Student: The target is dynein axonemal light chain 1 from Stramenopiles, possibly just one domain of it, and the binder is a nanobody.

Target sequence: MKKLRILSLGRNQIKKIEKLDDVSDTLEELWISYNVVATLDGLSGLTNLTTLYVSNNLIKSWDELDKLANLPKLRDVLFVGNPIYENMSKEEQRLNVLKRIPKVAKIDGDMVKQTERDAAMGQ

Starting design: QVQLVESGGGLVQAEGSLRLSCLVSGDIGIDNALGWYRQAPGKQREFVARIYGGIAIKYADSVRGRFTISKDNSKKTLYLQMGSLQPEDTAVYYCRLEGDSDYWGQGTQVTVSS

Computed backbone of the complex, before any changes:
């Protein structure tokens, strides 16, 4: 597994992201959509991770996204279908993601616009 | 059991356009990527484009802005619209289903003449 760049774990009833140490220095993409993940622990060692697809899980606290802020290469995220987005417009969802993960370039399939970056930074 | 059948390849002049199709049979699930890879003579197979979960699209840097991947669920068909073709795009193009299982089509030849 030392050369693994993409790990696909969708639809596996996973509650907790763990045991990724063996691929942490090569993994670029984690596809874990359609599980029952509520926390975003277990990702801190993935220094090459560019892509996290965690759509349709059970994430409900914005504090979980703060755990992603130190991933140096993370640029492409899917959060659609998580409770965290309930009762929010698409615009509000995107601004909140940007506030927590300022370096992200794509949210839920759509590129981040400079106007959105400015709004998230208070400018 | 999944089968992938590519079509639409052929000979085209530089700066021309071509659309590839990939007919997908069988159940593919929702946590899968459908995509295109290519293999030029004497080179290893390389990534071109993919759609994950019907919504998340990626392109190789060499084709960004020139190629467009799309999918028609009602026809169970994946497309690759290729524009501004250059001789360097000459390759066999393969459709791939990637995820829990990994399936490849047989490939379709694209040849771009100068």
């Amino acid at each position: 597994m030392k050369k693994l760049r993409i790990l696909s774990l969708g639809r596996n009833q996973i509650k907790k992201i763990e045991k990724l140490d063996d691929v942490s220095d090569t993994l670029e993409e984690l596809w874990i959509s359609y599980n029952v993940v509520a926390t975003l622990d277990g990702l801190s060692g993935l220094t090459n991770l560019t892509t996290l697809y965690v759509s349709n899980n059970l994430i409900k606290s914005w504090d979980e996204l703060d755990k992603l802020a130190n991933l140096p290469k993370l640029r492409d995220v899917l959060f659609v279908g998580n409770p965290i987005y309930e009762n929010m417009s698409k615009e509000e969802q995107r601004l909140n993601v940007l506030k927590r993960i300022p370096k992200v370039a794509k949210i839920d399939g759509d590129m981040v616009k400079q106007t959105e970056r400015d709004a998230a930074m208070g400018q | 059991q999944v089968q992938l059948v590519e079509s639409g390849g052929g000979l085209v002049q530089a700066e021309g356009s071509l659309r590839l199709s990939c007919l997908v049979s069988g159940d593919i699930g929702i946590d899968n990527a459908l995509g295109w890879y290519r293999q030029a003579p004497g080179k290893q197979r390389e990534f071109v484009a993919r759609i994950y979960g019907g919504i998340a699209i990626k392109y190789a840097d060499s084709v960004r802005g020139r190629f467009t991947i799309s999918k028609d669920n009602s026809k169970k068909t994946l497309y690759l619209q290729m524009g501004s073709l250059q001789p360097e795009d000459t390759a066999v193009y393969y459709c791939r289903l990637e995820g829990d299982s990994d399936y490849w089509g047989q490939g379709t030849q694209v040849t771009v003449s100068s």

How does the starting design sit?

Tutor: Every structure and binding effect we discuss is computed, not measured. Numbering runs sequentially along each chain, without an antibody scheme.

The binder's CDR2 loop supplies most contacts. Its Arg50 and Lys58 form salt bridges with target Glu29, and its Tyr52 lies against target Trp31, Tyr53 and Leu78. Binder Ile55 and Ala56 also meet that leucine, while the backbone of Ile57 hydrogen-bonds to target Lys106. In CDR1, Ile30 touches target Tyr34 and Asp31 touches target Gly10. Binder Ala33 and, from CDR3, Glu98 both rest on target Trp31.

Student: What happens on changing binder arginine 50 to asparagine and tyrosine 52 to alanine?

Tutor: Besides the contacts just described, Arg50 touches target Trp31 and hydrogen-bonds to target Tyr53, and Tyr52 hydrogen-bonds to target Ser33. Predicted binding is much weaker, with no reliable pose. The shorter side chains probably leave the aromatic surface uncovered, though their effects cannot be separated.

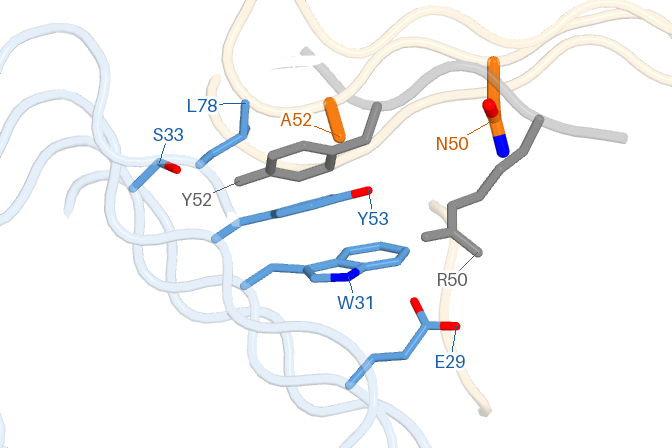
Arginine 50 to asparagine and tyrosine 52 to alanine, old side chains gray and new orange, with target Glu29, Trp31 and Tyr53 in blue. In every panel, a dashed line is a polar contact in that particular model; the discussion ignores those that don't recur across predictions.

Student: And arginine 50 to lysine alone?

Tutor: Arginine links target Glu29, Trp31 and Tyr53. This design underperforms badly in silico and cannot be placed with confidence. Charge alone seems insufficient: lysine lacks arginine's flat guanidinium group, which can lie against a ring while donating several hydrogen bonds.

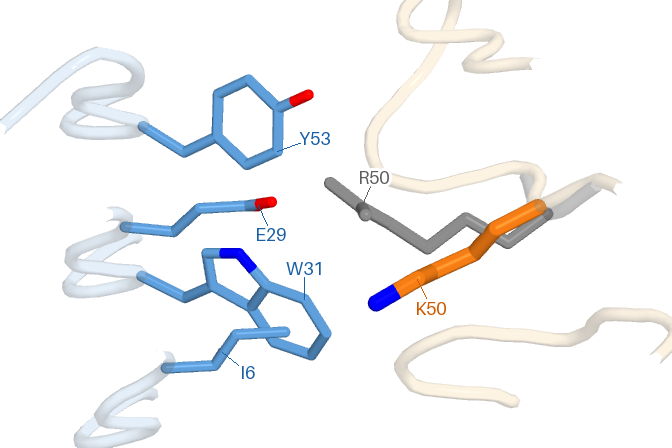
Arginine 50 to lysine, overlaid on the earlier pose, with target Glu29, Trp31 and Tyr53.

Student: What about binder glycine 53 to aspartate?

Tutor: The glycine has no consistent contact with the target. Predicted affinity increases, and this becomes the working design. Asp53 lies against target Tyr34 and hydrogen-bonds to it, so the gain plausibly comes from putting an idle position to use.

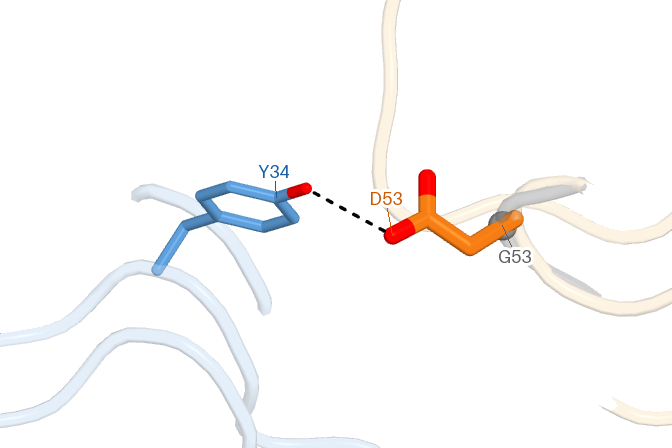
Glycine 53 to aspartate, with target Tyr34.

Student: How does binder lysine 58 to tyrosine fare?

Tutor: In the working design, the lysine pairs with target Glu29 and hydrogen-bonds to target Thr51. The calculation strongly disfavors the replacement and yields no trustworthy pose. Removing a positive charge beside an acidic part of the target is a likely cause.

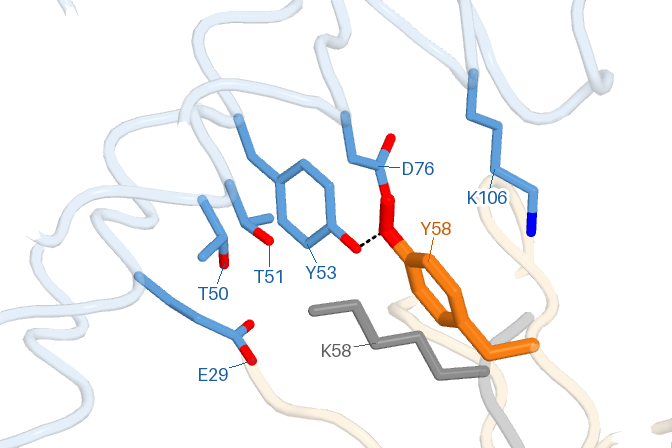
Lysine 58 to tyrosine, with target Glu29, Thr51 and Asp76.

Student: Suppose we take binder tyrosine 52 to tryptophan and isoleucine 55 to tyrosine?

Tutor: Tyr52 sits among target Trp31, Tyr53 and Leu78, while Ile55 only grazes the area around target Leu78 and Val80. The pair is predicted to bind more weakly, and its placement is uncertain. Larger rings may crowd the interface, but either could be responsible.

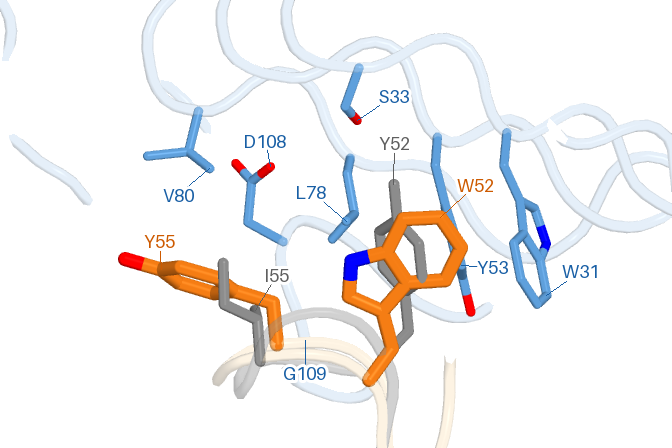
Tyrosine 52 to tryptophan and isoleucine 55 to tyrosine, with target Trp31, Tyr53, Leu78 and Val80.

Student: And tyrosine 52 to leucine by itself?

Tutor: The tyrosine has that same packing, plus its bond to target Ser33. Predicted affinity decreases sharply, and no dependable pose emerges. Leucine is hydrophobic too, so the target's rings appear to need tyrosine's flat shape and reach.

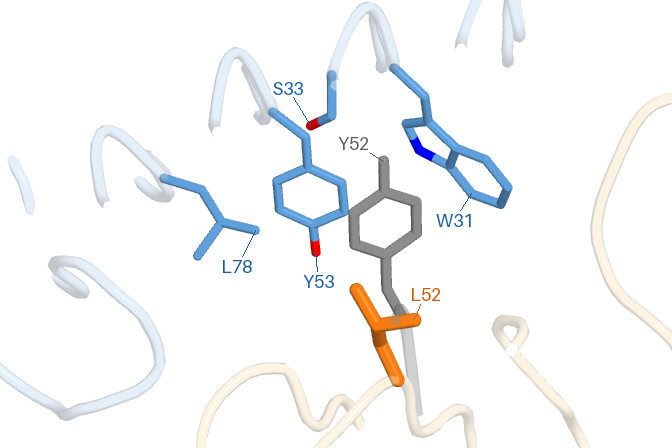
Tyrosine 52 to leucine, overlaid on the earlier pose, with target Trp31, Ser33, Tyr53 and Leu78.

Student: In CDR3, what does glutamate 98 to isoleucine do?

Tutor: Glu98 leans on target Trp31. The new design outperforms the working design in silico and takes its place. Ile98 touches the same ring, which probably suits a hydrocarbon better than a carboxylate. The backbones of binder Ile30 and Asp31 gain hydrogen bonds to target Arg11 and Ser8 respectively, while binder Tyr52 loses its bond to target Ser33 and binder Lys58 its bridge to target Glu29.

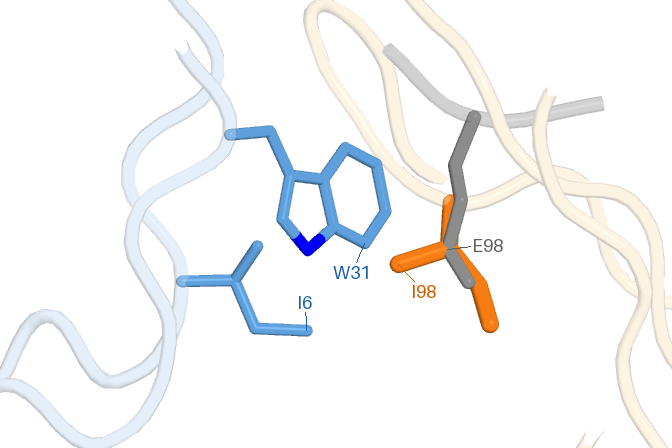
Glutamate 98 to isoleucine, with target Ile6 and Trp31.

Student: With Ile98 in place, what does arginine 50 to lysine give?

Tutor: Arginine still contacts target Glu29, Trp31 and Tyr53. Predicted binding is weaker. Lys50 keeps the salt bridge but loses both aromatic partners, supporting the idea that arginine contributes more than charge.

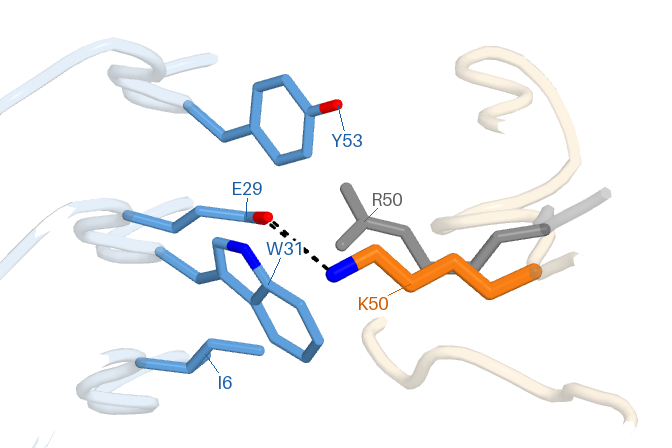
Arginine 50 to lysine, with target Glu29, Trp31 and Tyr53.

Student: What about binder isoleucine 30 to leucine with tyrosine 52 to serine?

Tutor: Ile30 rests against target Arg11 and bonds to it through the backbone, and Tyr52 covers target Trp31, Tyr53 and Leu78. This design is heavily disfavored by the calculation, with its pose unresolved. Losing the ring would fit the earlier Tyr52 results, although Leu30 may contribute.

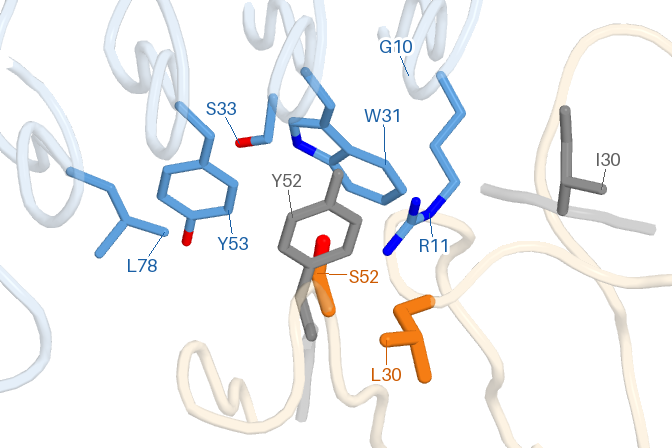
Isoleucine 30 to leucine and tyrosine 52 to serine, with target Arg11, Trp31, Tyr53 and Leu78.

Student: And isoleucine 30 to glycine?

Tutor: That removes the side chain lying against target Arg11. The design is predicted to bind more tightly, so Gly30 is carried forward. It only brushes that arginine, and the contacts do not explain the gain. Extra backbone freedom may let CDR1 settle more comfortably.

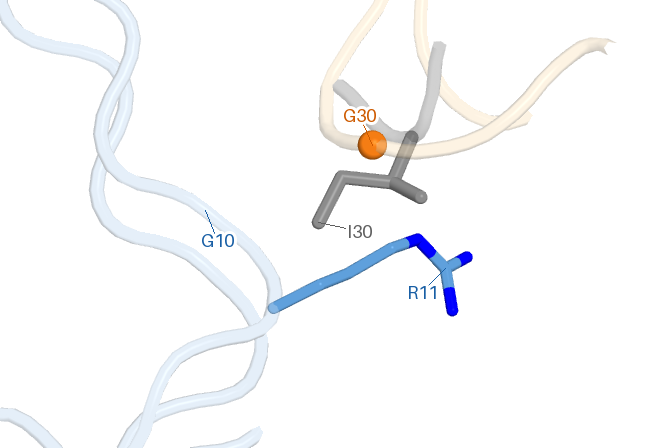
Isoleucine 30 to glycine, with target Gly10 and Arg11.

Student: What comes of binder alanine 33 to proline?

Tutor: The alanine's methyl group touches target Trp31. Predicted affinity decreases steeply. Proline keeps that contact, but binder Asp31 loses its bonds to target Ser8, and binder Asp53 loses a salt bridge it has by now formed with target Arg11. CDR2 gains other polar contacts, yet proline's rigid backbone may distort CDR1.

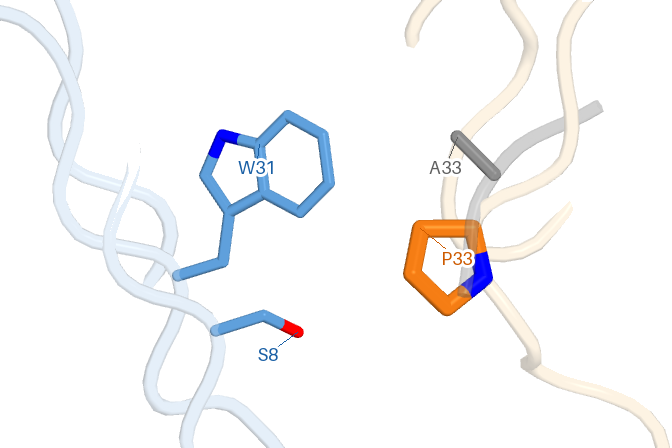
Alanine 33 to proline, with target Ser8 and Trp31.

Student: And alanine 33 to methionine?

Tutor: Starting from the same contact with target Trp31, predicted binding is about unchanged, and alanine stays. Methionine also meets the ring. Binder Asp31 loses bonds to target Ser8 and Gly10, perhaps offset by new CDR2 links to target Ser33, Ser55 and Glu29.

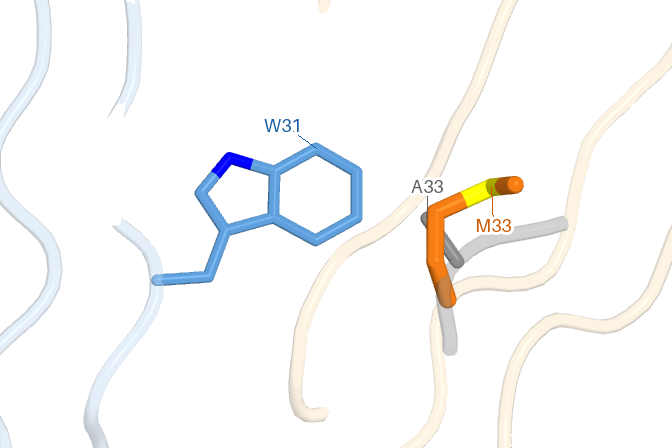
Alanine 33 to methionine, with target Trp31.

Student: How about binder aspartate 53 to phenylalanine with isoleucine 57 to lysine?

Tutor: Asp53 engages target Arg11 and Tyr34, and Ile57 has its backbone bond to target Lys106. The pair underperforms by a wide margin in silico. Phe53 touches both of aspartate's partners without the polar bonds, and Lys57 keeps the backbone bond. Binder Ile55 leaves target Leu78, and binder Lys58 switches from target Asp76 to Glu29. Either the ring's bulk or a positive charge near target Lys106 could be at fault.

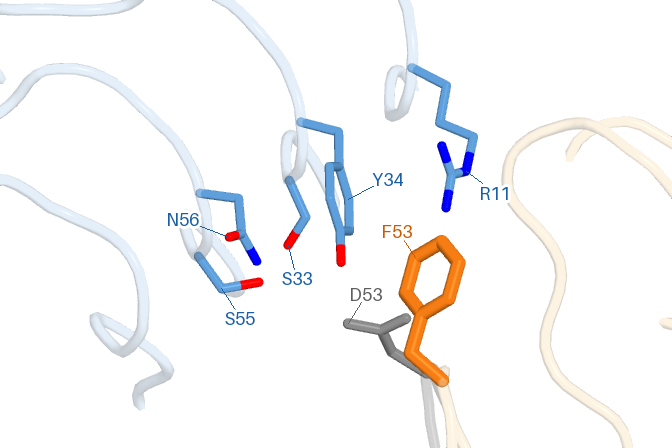
Aspartate 53 to phenylalanine, with target Arg11 and Tyr34.

Student: What does binder alanine 33 to leucine do?

Tutor: Again alanine starts against target Trp31. Predicted binding is far weaker. Leucine retains the contact, but binder Asp31 loses bonds to target Ser8 and Gly10, and binder Asp53 its bridge to target Arg11, with nothing gained. Since flexible methionine is tolerated, leucine's branched shape is a likelier problem than size alone.

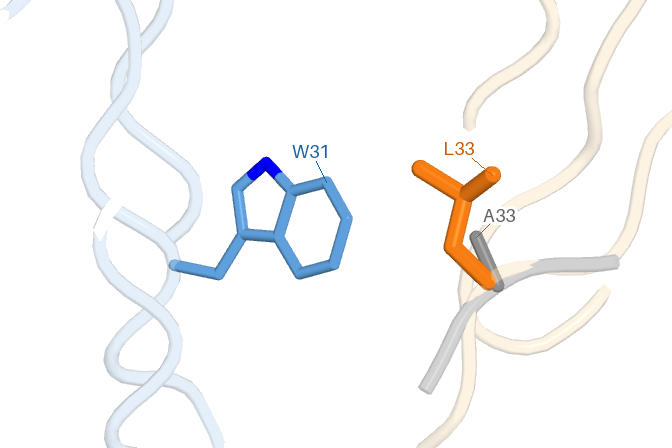
Alanine 33 to leucine, with target Trp31.

Student: And binder aspartate 31 to tyrosine with arginine 50 to methionine?

Tutor: Asp31 hydrogen-bonds to target Ser8 and the Gly10 backbone, while Arg50 holds target Glu29 and Tyr53. Predicted affinity decreases greatly, leaving no credible pose. Both polar anchors are probably disrupted, in unknown shares.

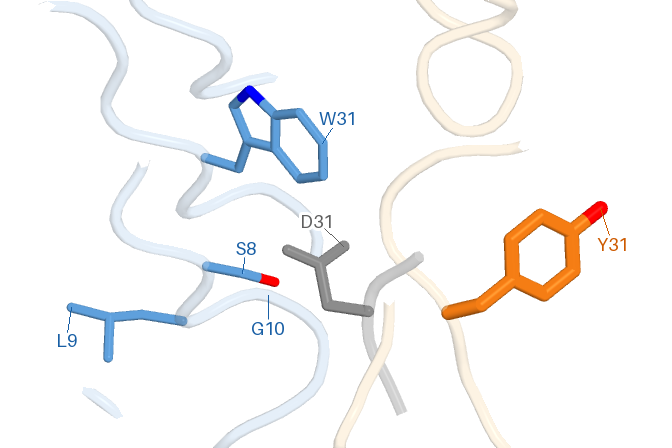
Aspartate 31 to tyrosine, overlaid on the earlier pose, with target Ser8, Leu9 and Gly10.

Student: What about binder aspartate 53 to leucine with aspartate 100 to glutamate?

Tutor: Asp53 bridges to target Arg11 and bonds to target Tyr34, and the Asp100 backbone bonds to target Ser8. The calculation favors this pair, and both enter the working design. Leu53 lies against target Tyr34, Glu100 scarcely reaches target Ser8, and binder Asp31 gains a bond to the target's Leu9 backbone. Binder Tyr52 and Ala56 lose contact with target Leu78, as does Ile98 with target Trp31. Nonpolar packing or a better seated Asp31 may explain the gain, but neither replacement can be credited alone.

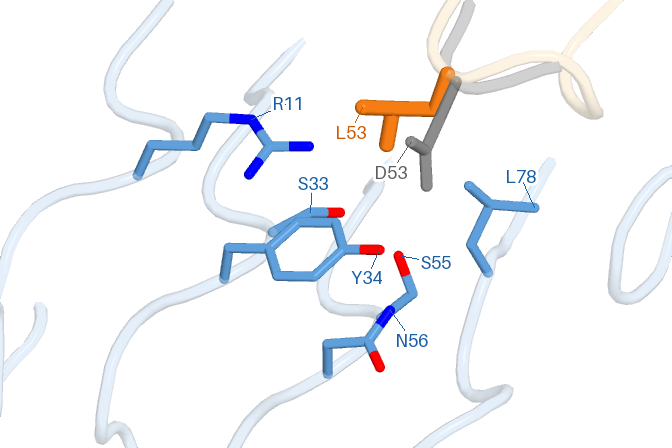
Aspartate 53 to leucine, with target Arg11, Tyr34 and Leu78.

Student: And binder arginine 50 to phenylalanine?

Tutor: Arginine spans target Glu29, Trp31 and Tyr53. This design is predicted to bind much more weakly. Phe50 keeps only the tryptophan contact, and binder Asp31 loses its bond to target Leu9. Binder Lys58 picks up target Glu29, but that apparently cannot stand in for arginine's polar bonds.

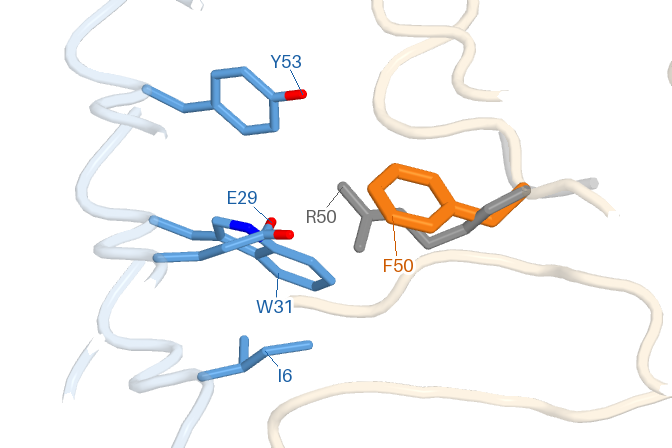
Arginine 50 to phenylalanine, with target Glu29, Trp31 and Tyr53.

Student: Which design is best overall?

Tutor: The one combining isoleucine 30 to glycine, glycine 53 to leucine, glutamate 98 to isoleucine and aspartate 100 to glutamate. Its predicted binding is far stronger than the starting design's, and its interface is modelled with confidence.

Final design: QVQLVESGGGLVQAEGSLRLSCLVSGDIGGDNALGWYRQAPGKQREFVARIYLGIAIKYADSVRGRFTISKDNSKKTLYLQMGSLQPEDTAVYYCRLIGESDYWGQGTQVTVSS

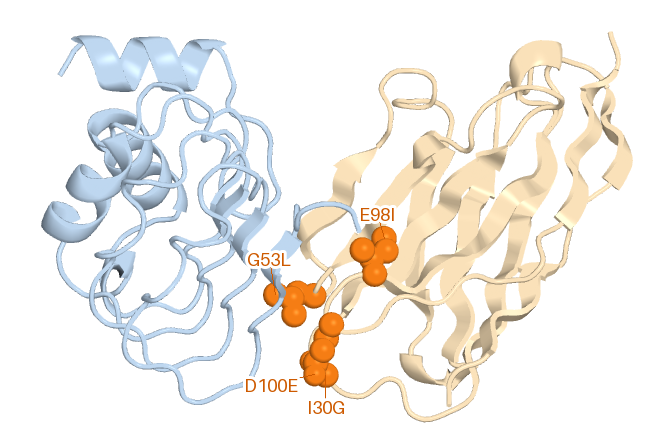
The final complex, target pale blue and binder pale orange, with side chains that differ from the start as orange spheres.

Student: So what does this target want from a binder?

Tutor: The predictions favor a CDR2 built around arginine at 50, joining target Glu29, Trp31 and Tyr53, and tyrosine at 52, against those same rings. They also favor lysine at 58, near target Thr51 and Asp76. At binder position 53 they favor a medium-sized side chain reaching target Tyr34: aspartate, or leucine when accompanied by Glu100.

In CDR1, the favored design has glycine at 30, aspartate at 31 bonding to target Ser8 through Gly10, and alanine at 33 against target Trp31, though methionine is tolerated there. At binder position 98, isoleucine is preferred to glutamate.

The predictions argue against keeping only the charge or only the packing at binder position 50, giving up the ring at 52, placing tyrosine at 58, or putting proline or leucine at 33.